# Substitutions in a nanobody against the UPF0125 protein CMF25_04780

The target is the gammaproteobacterial UPF0125 protein CMF25_04780, possibly one domain of it: MMKIEVVYALPDEQTLLSVEVPEKCSVLDGVKMSGILERYPELDGEALSVGIFSQAVRKPEDAWLNEGDRIEIYRPLIKDPKAERKKRAAAKAKEAESKAKSDD

The starting binder is a nanobody (VHH) of 117 residues: QVQLVESGGGLVQPGGSLRLSCAASRSLEDFAAVGWYRQAPGKERESVASHLLYALPFYADSVKGRFTISRDNAKNTVYLQMNSLKPEDTAVYYCTTLARGSFEPSWGQGTQVTVSS

Here is the predicted structure of the unmutated complex.
Amino acid sequence: MMKIEVVYALPDEQTLLSVEVPEKCSVLDGVKMSGILERYPELDGEALSVGIFSQAVRKPEDAWLNEGDRIEIYRPLIKDPKAERKKRAAAKAKEAESKAKSDD
Amino acid sequence: QVQLVESGGGLVQPGGSLRLSCAASRSLEDFAAVGWYRQAPGKERESVASHLLYALPFYADSVKGRFTISRDNAKNTVYLQMNSLKPEDTAVYYCTTLARGSFEPSWGQGTQVTVSS
Repeated sequence: MMKIEVVYALPDEQTLLSVEVPEKCSVLDGVKMSGILERYPELDGEALSVGIFSQAVRKPEDAWLNEGDRIEIYRPLIKDPKAERKKRAAAKAKEAESKAKSDD
Repeated sequence: QVQLVESGGGLVQPGGSLRLSCAASRSLEDFAAVGWYRQAPGKERESVASHLLYALPFYADSVKGRFTISRDNAKNTVYLQMNSLKPEDTAVYYCTTLARGSFEPSWGQGTQVTVSS
């Protein structure tokens, strides 16, 4: 087991978690094991923006952690795409329902 | 495009101190992260410090307790305070920034730090 940190920070709040992970652990798995994704629903594990020492990690599932690393989670620019698709689908269904009601 | 200009390097004796400055052409709050790297002759560039926006700084083990990264948002300037300098700290020091949503960091041109008796 090795010790790593995961950090996510907002203008009014910082969360810095220390977590023990297997000796062979990807950056993505480190984030998941920390529990930080459950705390912040705006973070999508399938589309994370992360880095180490201010350098972006393009494929966190394929990058390996070292003892003492700190994973930096960068604030997303776009809300959860799944939530946006669900919101648009709900709006479309409501629009179709209203149209069907008025056809009479 | 971001312009980064480092300054404050020079020749210093072992045990001495220097403060490096990195003036950015944009607000520091536009960057997901800012940091310092260094490159000694014949070696690969290595990490020194990282400062995720709104978070506590993080340091390479070789400089912990001796170096401090900080920022002045009013001046759009990132600092590296270097204390207890050793000959192995001799390098060109580079400021780096990562804009939000980018995979490509920006780099300054570097400032030379030489620690020699």

The site on the target combines strand residues, including Val7, Ala9, Gln14, Arg70, Glu72 and Tyr74, with loop stretches from Phe53 to Arg58 and from Arg75 to Leu77. The binder's CDR2 lies across the strands, CDR3 reaches both loop stretches, and CDR1 and the framework meet the target around Phe53 to Gln55. Numbering is sequential along each chain and follows no antibody scheme.

Nothing here has been assayed: all structures and effects on binding are computed. Each variant is made from, and compared with, the parent sequence, meaning the best design up to that point.

## P105N

With P105N, predicted binding improves. The binder's Pro105, in CDR3, simply rests against the target's Gln55. Asparagine keeps that contact and adds hydrogen bonds to the backbone of target Ser54 and Ala56. Proline has no hydrogen to donate, so these bonds are the likely source of the gain, which comes despite some lost packing elsewhere. This variant becomes the parent sequence.

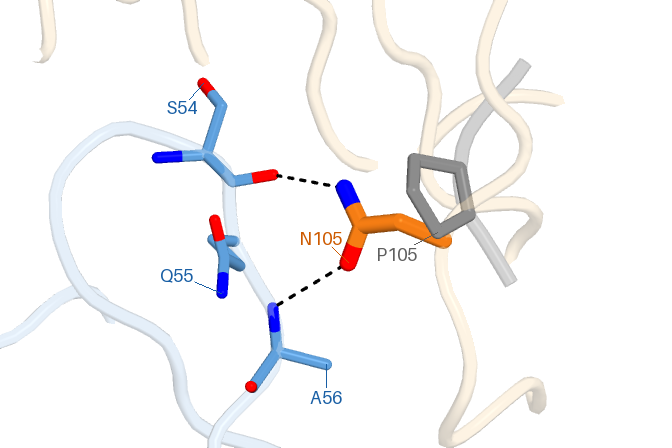
P105N beside target Ser54, Gln55 and Ala56, with the old side chain in gray, the new one in orange and target residues in blue. These views use one predicted model apiece and draw its polar contacts as dashes; only those that persist from model to model count as bonds in the text.

## F103W

Predicted binding after F103W is on par with that of the parent sequence. In CDR3, Phe103 only grazes the target's Leu48, Ser49, Ala56 and Arg58, whereas tryptophan settles against Arg58. An indole ring is a reasonable partner for arginine, but the contact may be too peripheral to matter. Phe103 stays.

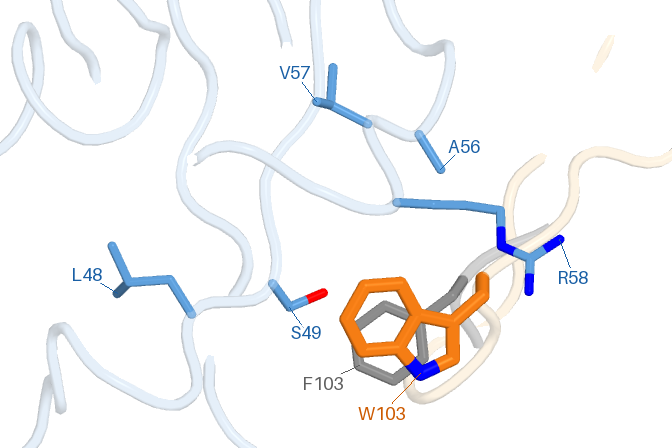
F103W with target Leu48, Ser49, Ala56, Val57 and Arg58.

## A33V + F103P

The pair modeled here, A33V + F103P, appears to leave binding unaffected. Valine at CDR1 position 33 touches the target's Ser54 and Tyr74, as alanine does. Proline at 103 makes only glancing contact with target Ala56 and Arg58. Together with F103W, this suggests that the interface depends little on the side chain at 103. Neither substitution is kept.

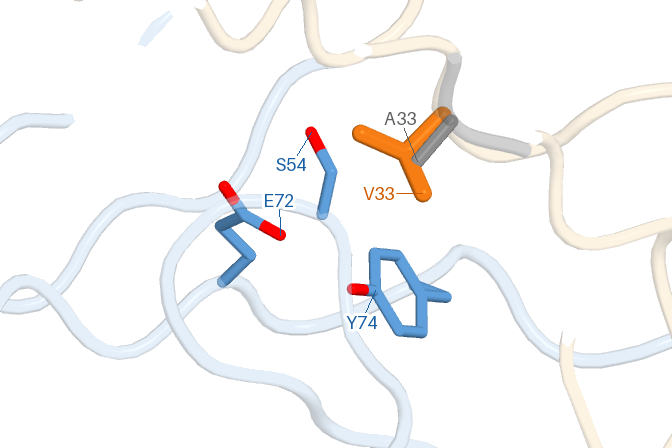
A33V with target Ser54, Glu72 and Tyr74.

## F58Y

The sequence containing F58Y is predicted to bind the target with unchanged tightness. Either ring at this CDR2 position lies against the target's Phe53 and Arg70. The added hydroxyl finds no hydrogen-bond partner on the target, so the ring presumably does the work. Phe58 is retained.

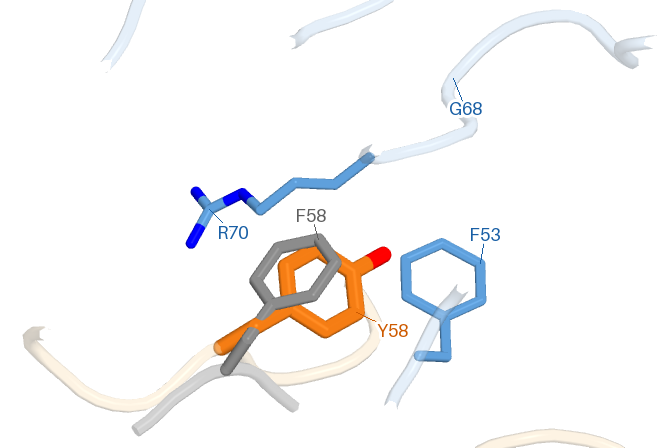
F58Y with target Phe53, Gly68 and Arg70.

## L52Y

In this model, L52Y appears to leave the binder worse at binding the target. Leu52, in CDR2, sits against the target's Glu72 and Tyr74. Tyrosine keeps those contacts, extends to target Val7, Tyr8 and Ala9, and hydrogen-bonds to the backbone of Ala9 and Ile73.

However, the binder's Ser50 loses its hydrogen bonds to target Ser54 and Glu72. The larger ring may make room for itself by displacing this neighboring polar network, at a cost that its own contacts do not repay. Leu52 stays.

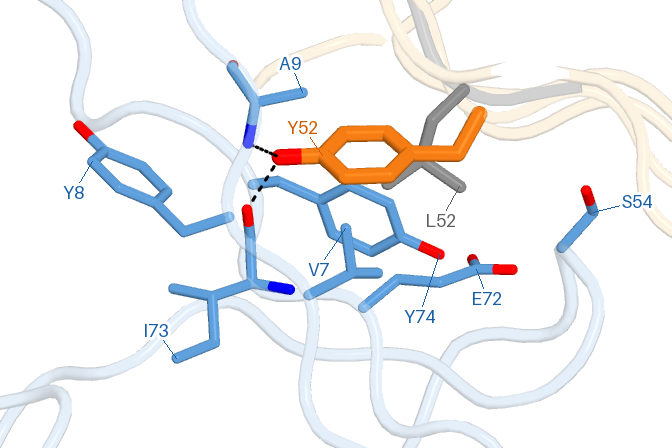
L52Y with target Val7, Tyr8, Ala9, Ser54, Glu72, Ile73 and Tyr74.

## L53V

Predicted affinity following L53V is maintained relative to the parent sequence. Leucine and valine at this CDR2 position both merely brush the target's Ala9 and Arg75, so shortening the side chain probably sacrifices little. The substitution is not carried forward.

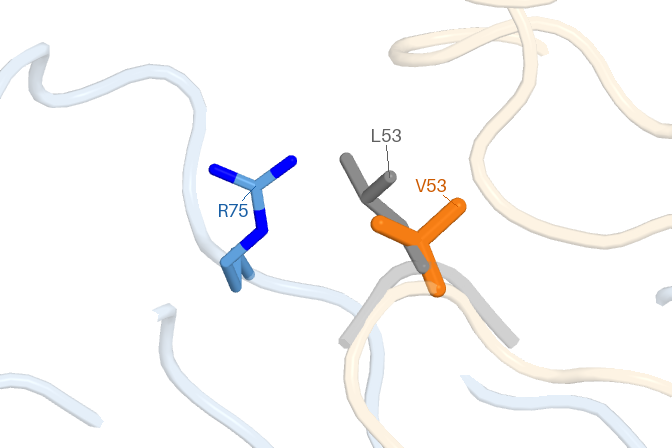
L53V near target Arg75.

## L52D

With L52D, modeled binding weakens. Aspartate still touches the target's Tyr74 but gives up leucine's contact with Glu72, an acidic residue that would tend to repel it. The binder's Ser50 again loses its hydrogen bonds to target Ser54, and binder Arg100 loses its bond to the backbone of target Pro76. Since a larger aromatic and a smaller acid both disturb Ser50, a medium-sized hydrophobic residue seems to fit best, and Leu52 remains.

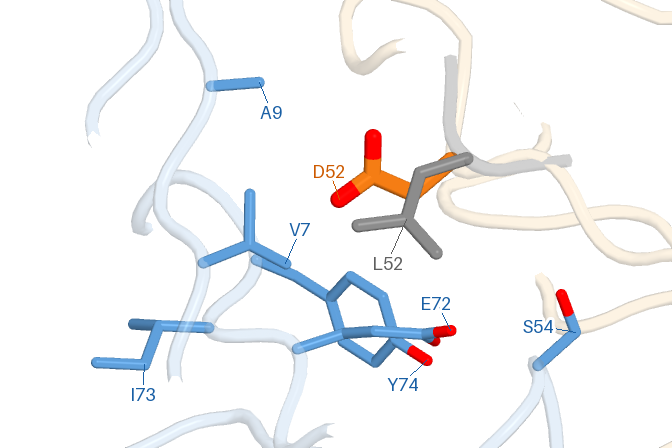
L52D with target Val7, Ala9, Ser54, Glu72, Ile73 and Tyr74.

## Y59F

Binding after Y59F is computed to match that of the parent sequence. This CDR2 residue is only marginally in contact with the target's Phe53, with or without its hydroxyl, and nothing else at the interface changes. Tyr59 is kept.

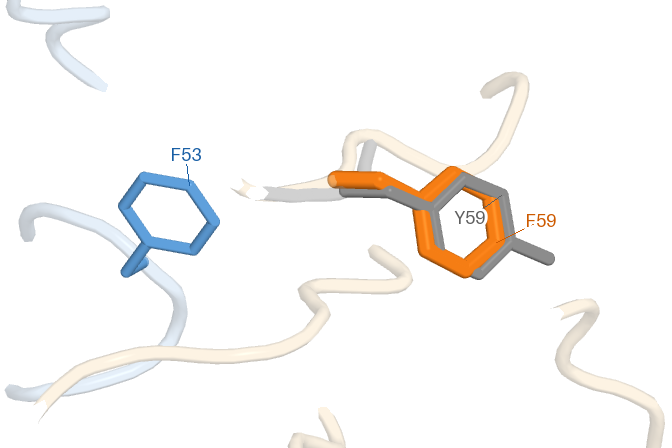
Y59F near target Phe53.

## A32D + A55Y

Modeled together, A32D + A55Y appear to enhance binding. In CDR1, aspartate keeps alanine's contact with the target's Tyr74 and adds a salt bridge to target Arg75. In CDR2, Ala55 hardly reaches the target's Ala9 and Gln14, while tyrosine covers both, along with Val7. The backbone hydrogen bond to target Gln14 shifts from binder Leu56 to Tyr54, and the backbone of binder His51 gains one to target Ser54.

Charge pairing and fuller coverage of the strands are both plausible contributors, but neither substitution is tested alone. Both enter the parent sequence.

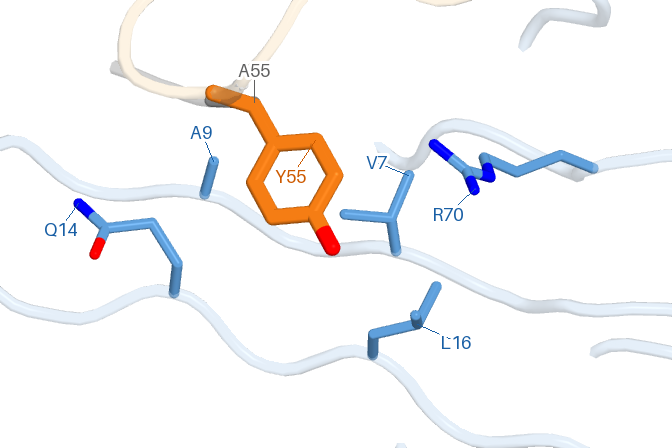
A55Y with target Val7, Ala9, Gln14, Leu16 and Arg70.

## G101T

The sequence containing G101T is expected to bind about as tightly as the parent sequence. Like glycine, threonine at this CDR3 position only skims the target's Leu77. Elsewhere, binder Thr96 and Arg100 gain hydrogen bonds to target Gln55 and the Arg75 backbone, respectively, while the salt bridge from binder Asp32 and hydrogen bonds from binder Tyr37 and His51 are lost. These changes may offset one another. Gly101 stays.

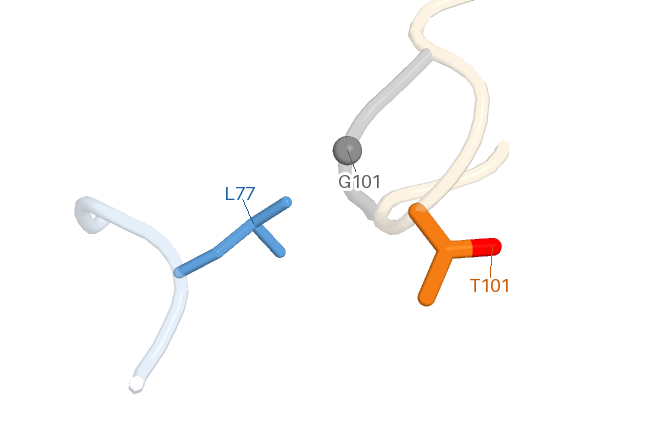
G101T near target Leu77.

## V34S

In this model, V34S leaves the binder no better or worse at binding the target. This CDR1 residue hydrogen-bonds to the target's Ser54 through its own backbone, which serine does as well as valine. That probably explains why the change of side chain has so little effect. Val34 is retained.

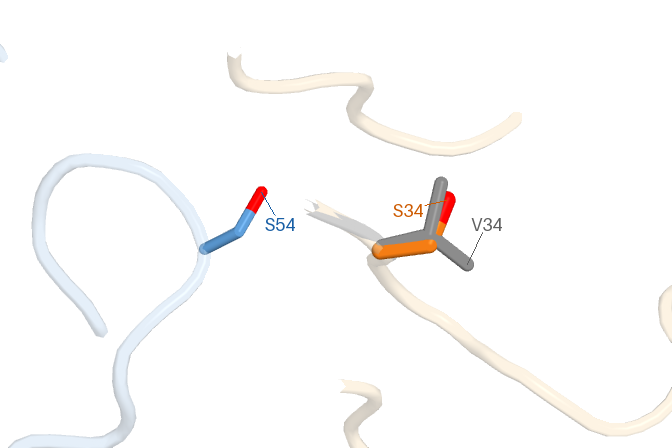
V34S beside target Ser54.

## Y54F

Computed affinity holds steady following Y54F. The binder's Tyr54, in CDR2, lies against the target's Ala9, Leu10, Pro11 and Arg75, and its backbone hydrogen-bonds to target Gln14. Phenylalanine preserves all of this, although binder His51 loses its backbone bond to target Ser54. The hydroxyl appears dispensable, but removing it brings no gain, so Tyr54 stays.

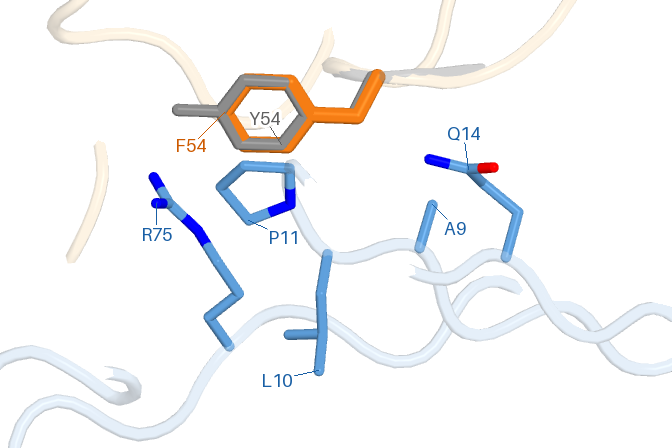
Y54F with target Ala9, Leu10, Pro11, Gln14 and Arg75.

## Y54K + Y55L

With Y54K + Y55L, predicted binding weakens. Lysine at binder position 54 makes no stable contact with the target, forfeiting both the ring's packing and the backbone bond to Gln14. Leucine at 55 still touches target Ala9 and Gln14 but no longer reaches Val7. A new contact between binder Leu53 and target Leu10 evidently does not compensate. This largely nonpolar patch seems to suit broad rings, though the loss cannot be assigned to either substitution alone. Both tyrosines remain.

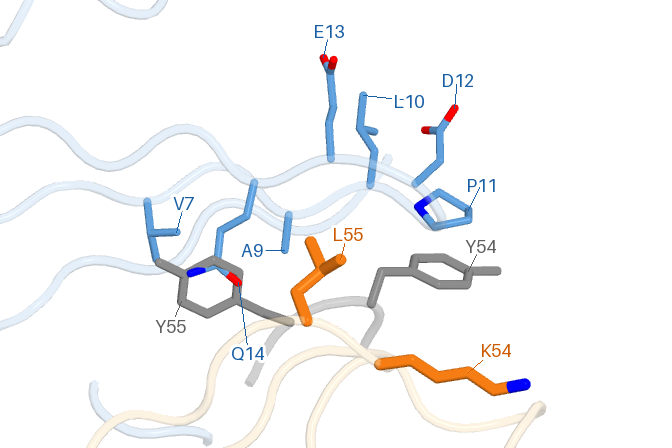
Y54K + Y55L with target Val7, Ala9, Leu10, Pro11, Asp12, Glu13 and Gln14.

## L53R

Predicted binding after L53R is better than that of the parent sequence. Leucine has only slight contact with the target's Ala9 and Arg75, and arginine brings a positive charge close to Arg75, which would ordinarily be unfavorable. The binder's Arg100 gains a hydrogen bond to the backbone of target Arg75, but that bond also appears with G101T without a net benefit. The contacts therefore do not explain the improvement. Arg53 joins the parent sequence.

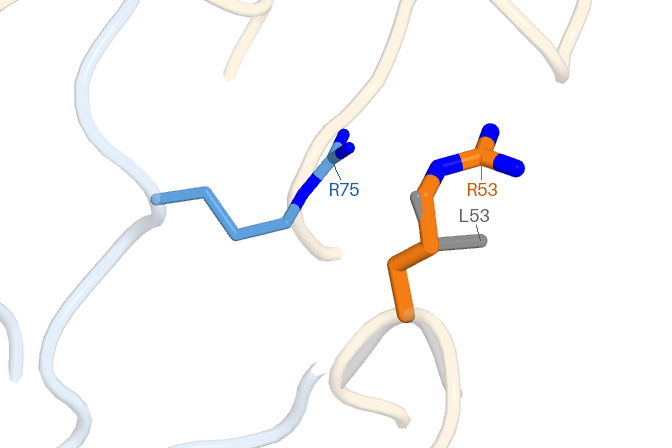
L53R near target Arg75.

## G35Y

The substitution modeled here, G35Y, appears to impair binding severely. Gly35, in CDR1, lies just within reach of the target's Ser54, next to the backbone hydrogen bond made by binder Val34. With tyrosine, no reliable arrangement of the complex emerges, so there are no new contacts to interpret. A bulky ring may not fit where the chains approach so closely, or it may disturb the nanobody itself. Gly35 is kept.

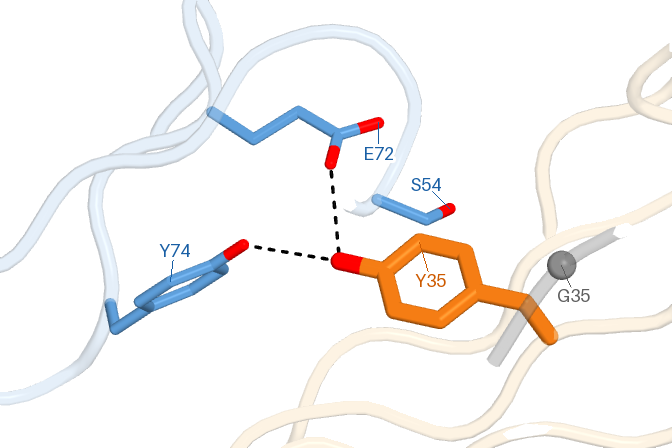
G35Y with target Ser54, Glu72 and Tyr74.

## L98M

The sequence containing L98M is predicted to bind more loosely. Methionine at this CDR3 position contacts the target's Ala56 and Tyr74, just as leucine does. Binder Ala33 gains contact with target Tyr74, but binder His51 and Arg100 lose hydrogen bonds to target Ser54 and the Arg75 backbone, respectively. Branched leucine may hold this region in place better than flexible methionine, although the contacts alone do not establish that. Leu98 stays.

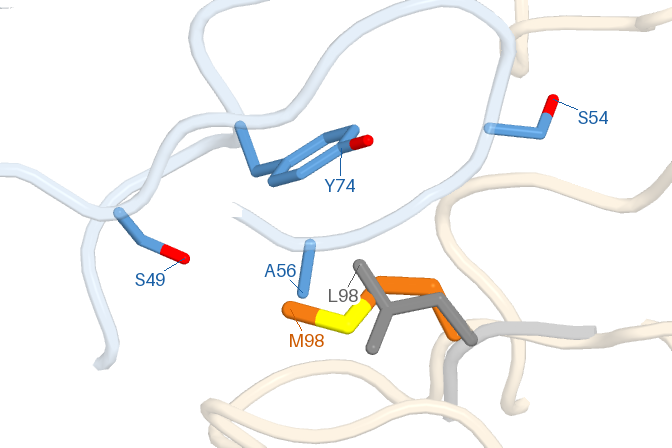
L98M with target Ser49, Ser54, Ala56 and Tyr74.

## N105R

In this model, N105R leaves the binder far worse at binding the target. Asn105 hydrogen-bonds to the backbone of the target's Ser54 and Ala56 and rests against Gln55, whereas the arginine variant cannot be placed on the target with confidence. Losing those bonds is unlikely to be the whole reason, because proline lacks them too and still gives a defined complex. Arginine's length or charge is probably hard to accommodate here. Asn105 remains.

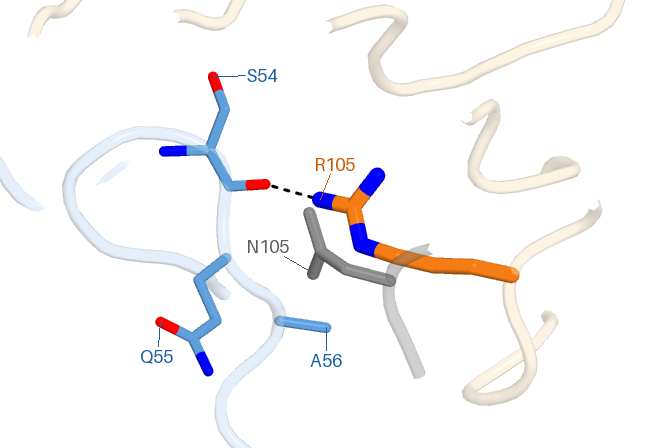
N105R with target Ser54, Gln55 and Ala56.

## Y55E + N105F

Predicted affinity following Y55E + N105F falls far below that of the parent sequence, and the model finds no dependable binding geometry. Glutamate puts a charge in place of the ring that covers the target's Val7, Ala9 and Gln14. Phenylalanine replaces the amide that bonds to the backbone of target Ser54 and Ala56. N105R suggests that bulk at 105 could be enough to cause the loss, but the effects are not separated here. Neither substitution is kept.

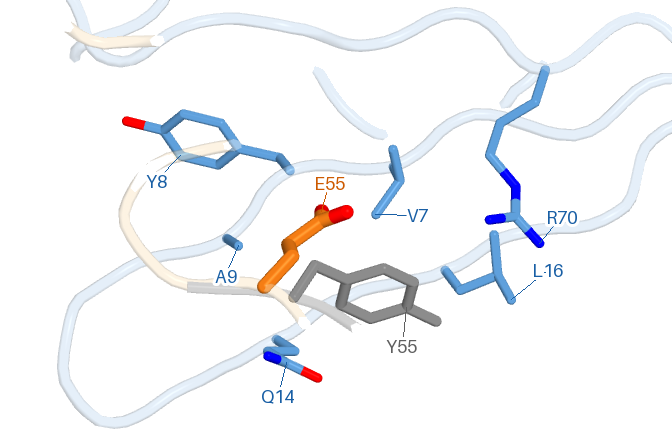
Y55E with target Val7, Tyr8, Ala9, Gln14, Leu16 and Arg70.

## The resulting design

The best design carries A32D + L53R + A55Y + P105N: QVQLVESGGGLVQPGGSLRLSCAASRSLEDFDAVGWYRQAPGKERESVASHLRYYLPFYADSVKGRFTISRDNAKNTVYLQMNSLKPEDTAVYYCTTLARGSFENSWGQGTQVTVSS

It is predicted to bind far better than the starting nanobody, and its interface is modeled with confidence.

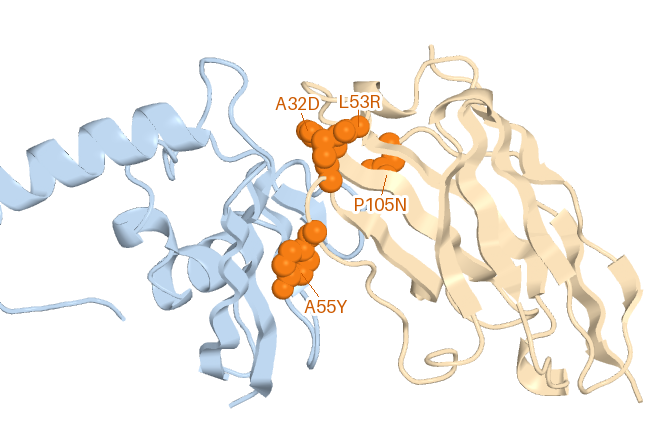
The whole final complex, with the target in pale blue, the binder in pale orange and side chains that differ from the start as orange spheres.

## What the predictions favor against this target

Around the target's Ser54 to Ala56, the predictions favor close approach and hydrogen bonding. The binder supplies a compact amide at 105, serine at 50, glycine at 35 and the backbones of Val34 and His51. Bulky residues at 35 or 105 accompany the largest predicted losses and are the first thing to avoid.

Over the target's strands and the adjoining Pro11, the predictions favor aromatic rings at binder positions 54 and 55, with tyrosine or phenylalanine serving at 54. The evidence for Tyr55, and against charges at these positions, comes from paired substitutions. Either ring also serves at binder position 58, against target Phe53 and Arg70. Beside target Tyr74, leucine is preferred at both 52 and 98, over tyrosine or aspartate at the former and methionine at the latter. L52Y shows that extra contacts can accompany weaker predicted binding when neighboring hydrogen bonds are lost.

The best design pairs binder Asp32 with target Arg75 and binder Glu104 with target Arg58, while binder Arg100 bonds to the backbone of target Arg75 and Pro76, though none of these residues is varied alone. Arginine is favored at binder position 53 for reasons that remain unclear. The substitutions tried at binder positions 33, 34, 59, 101 and 103 make little predicted difference.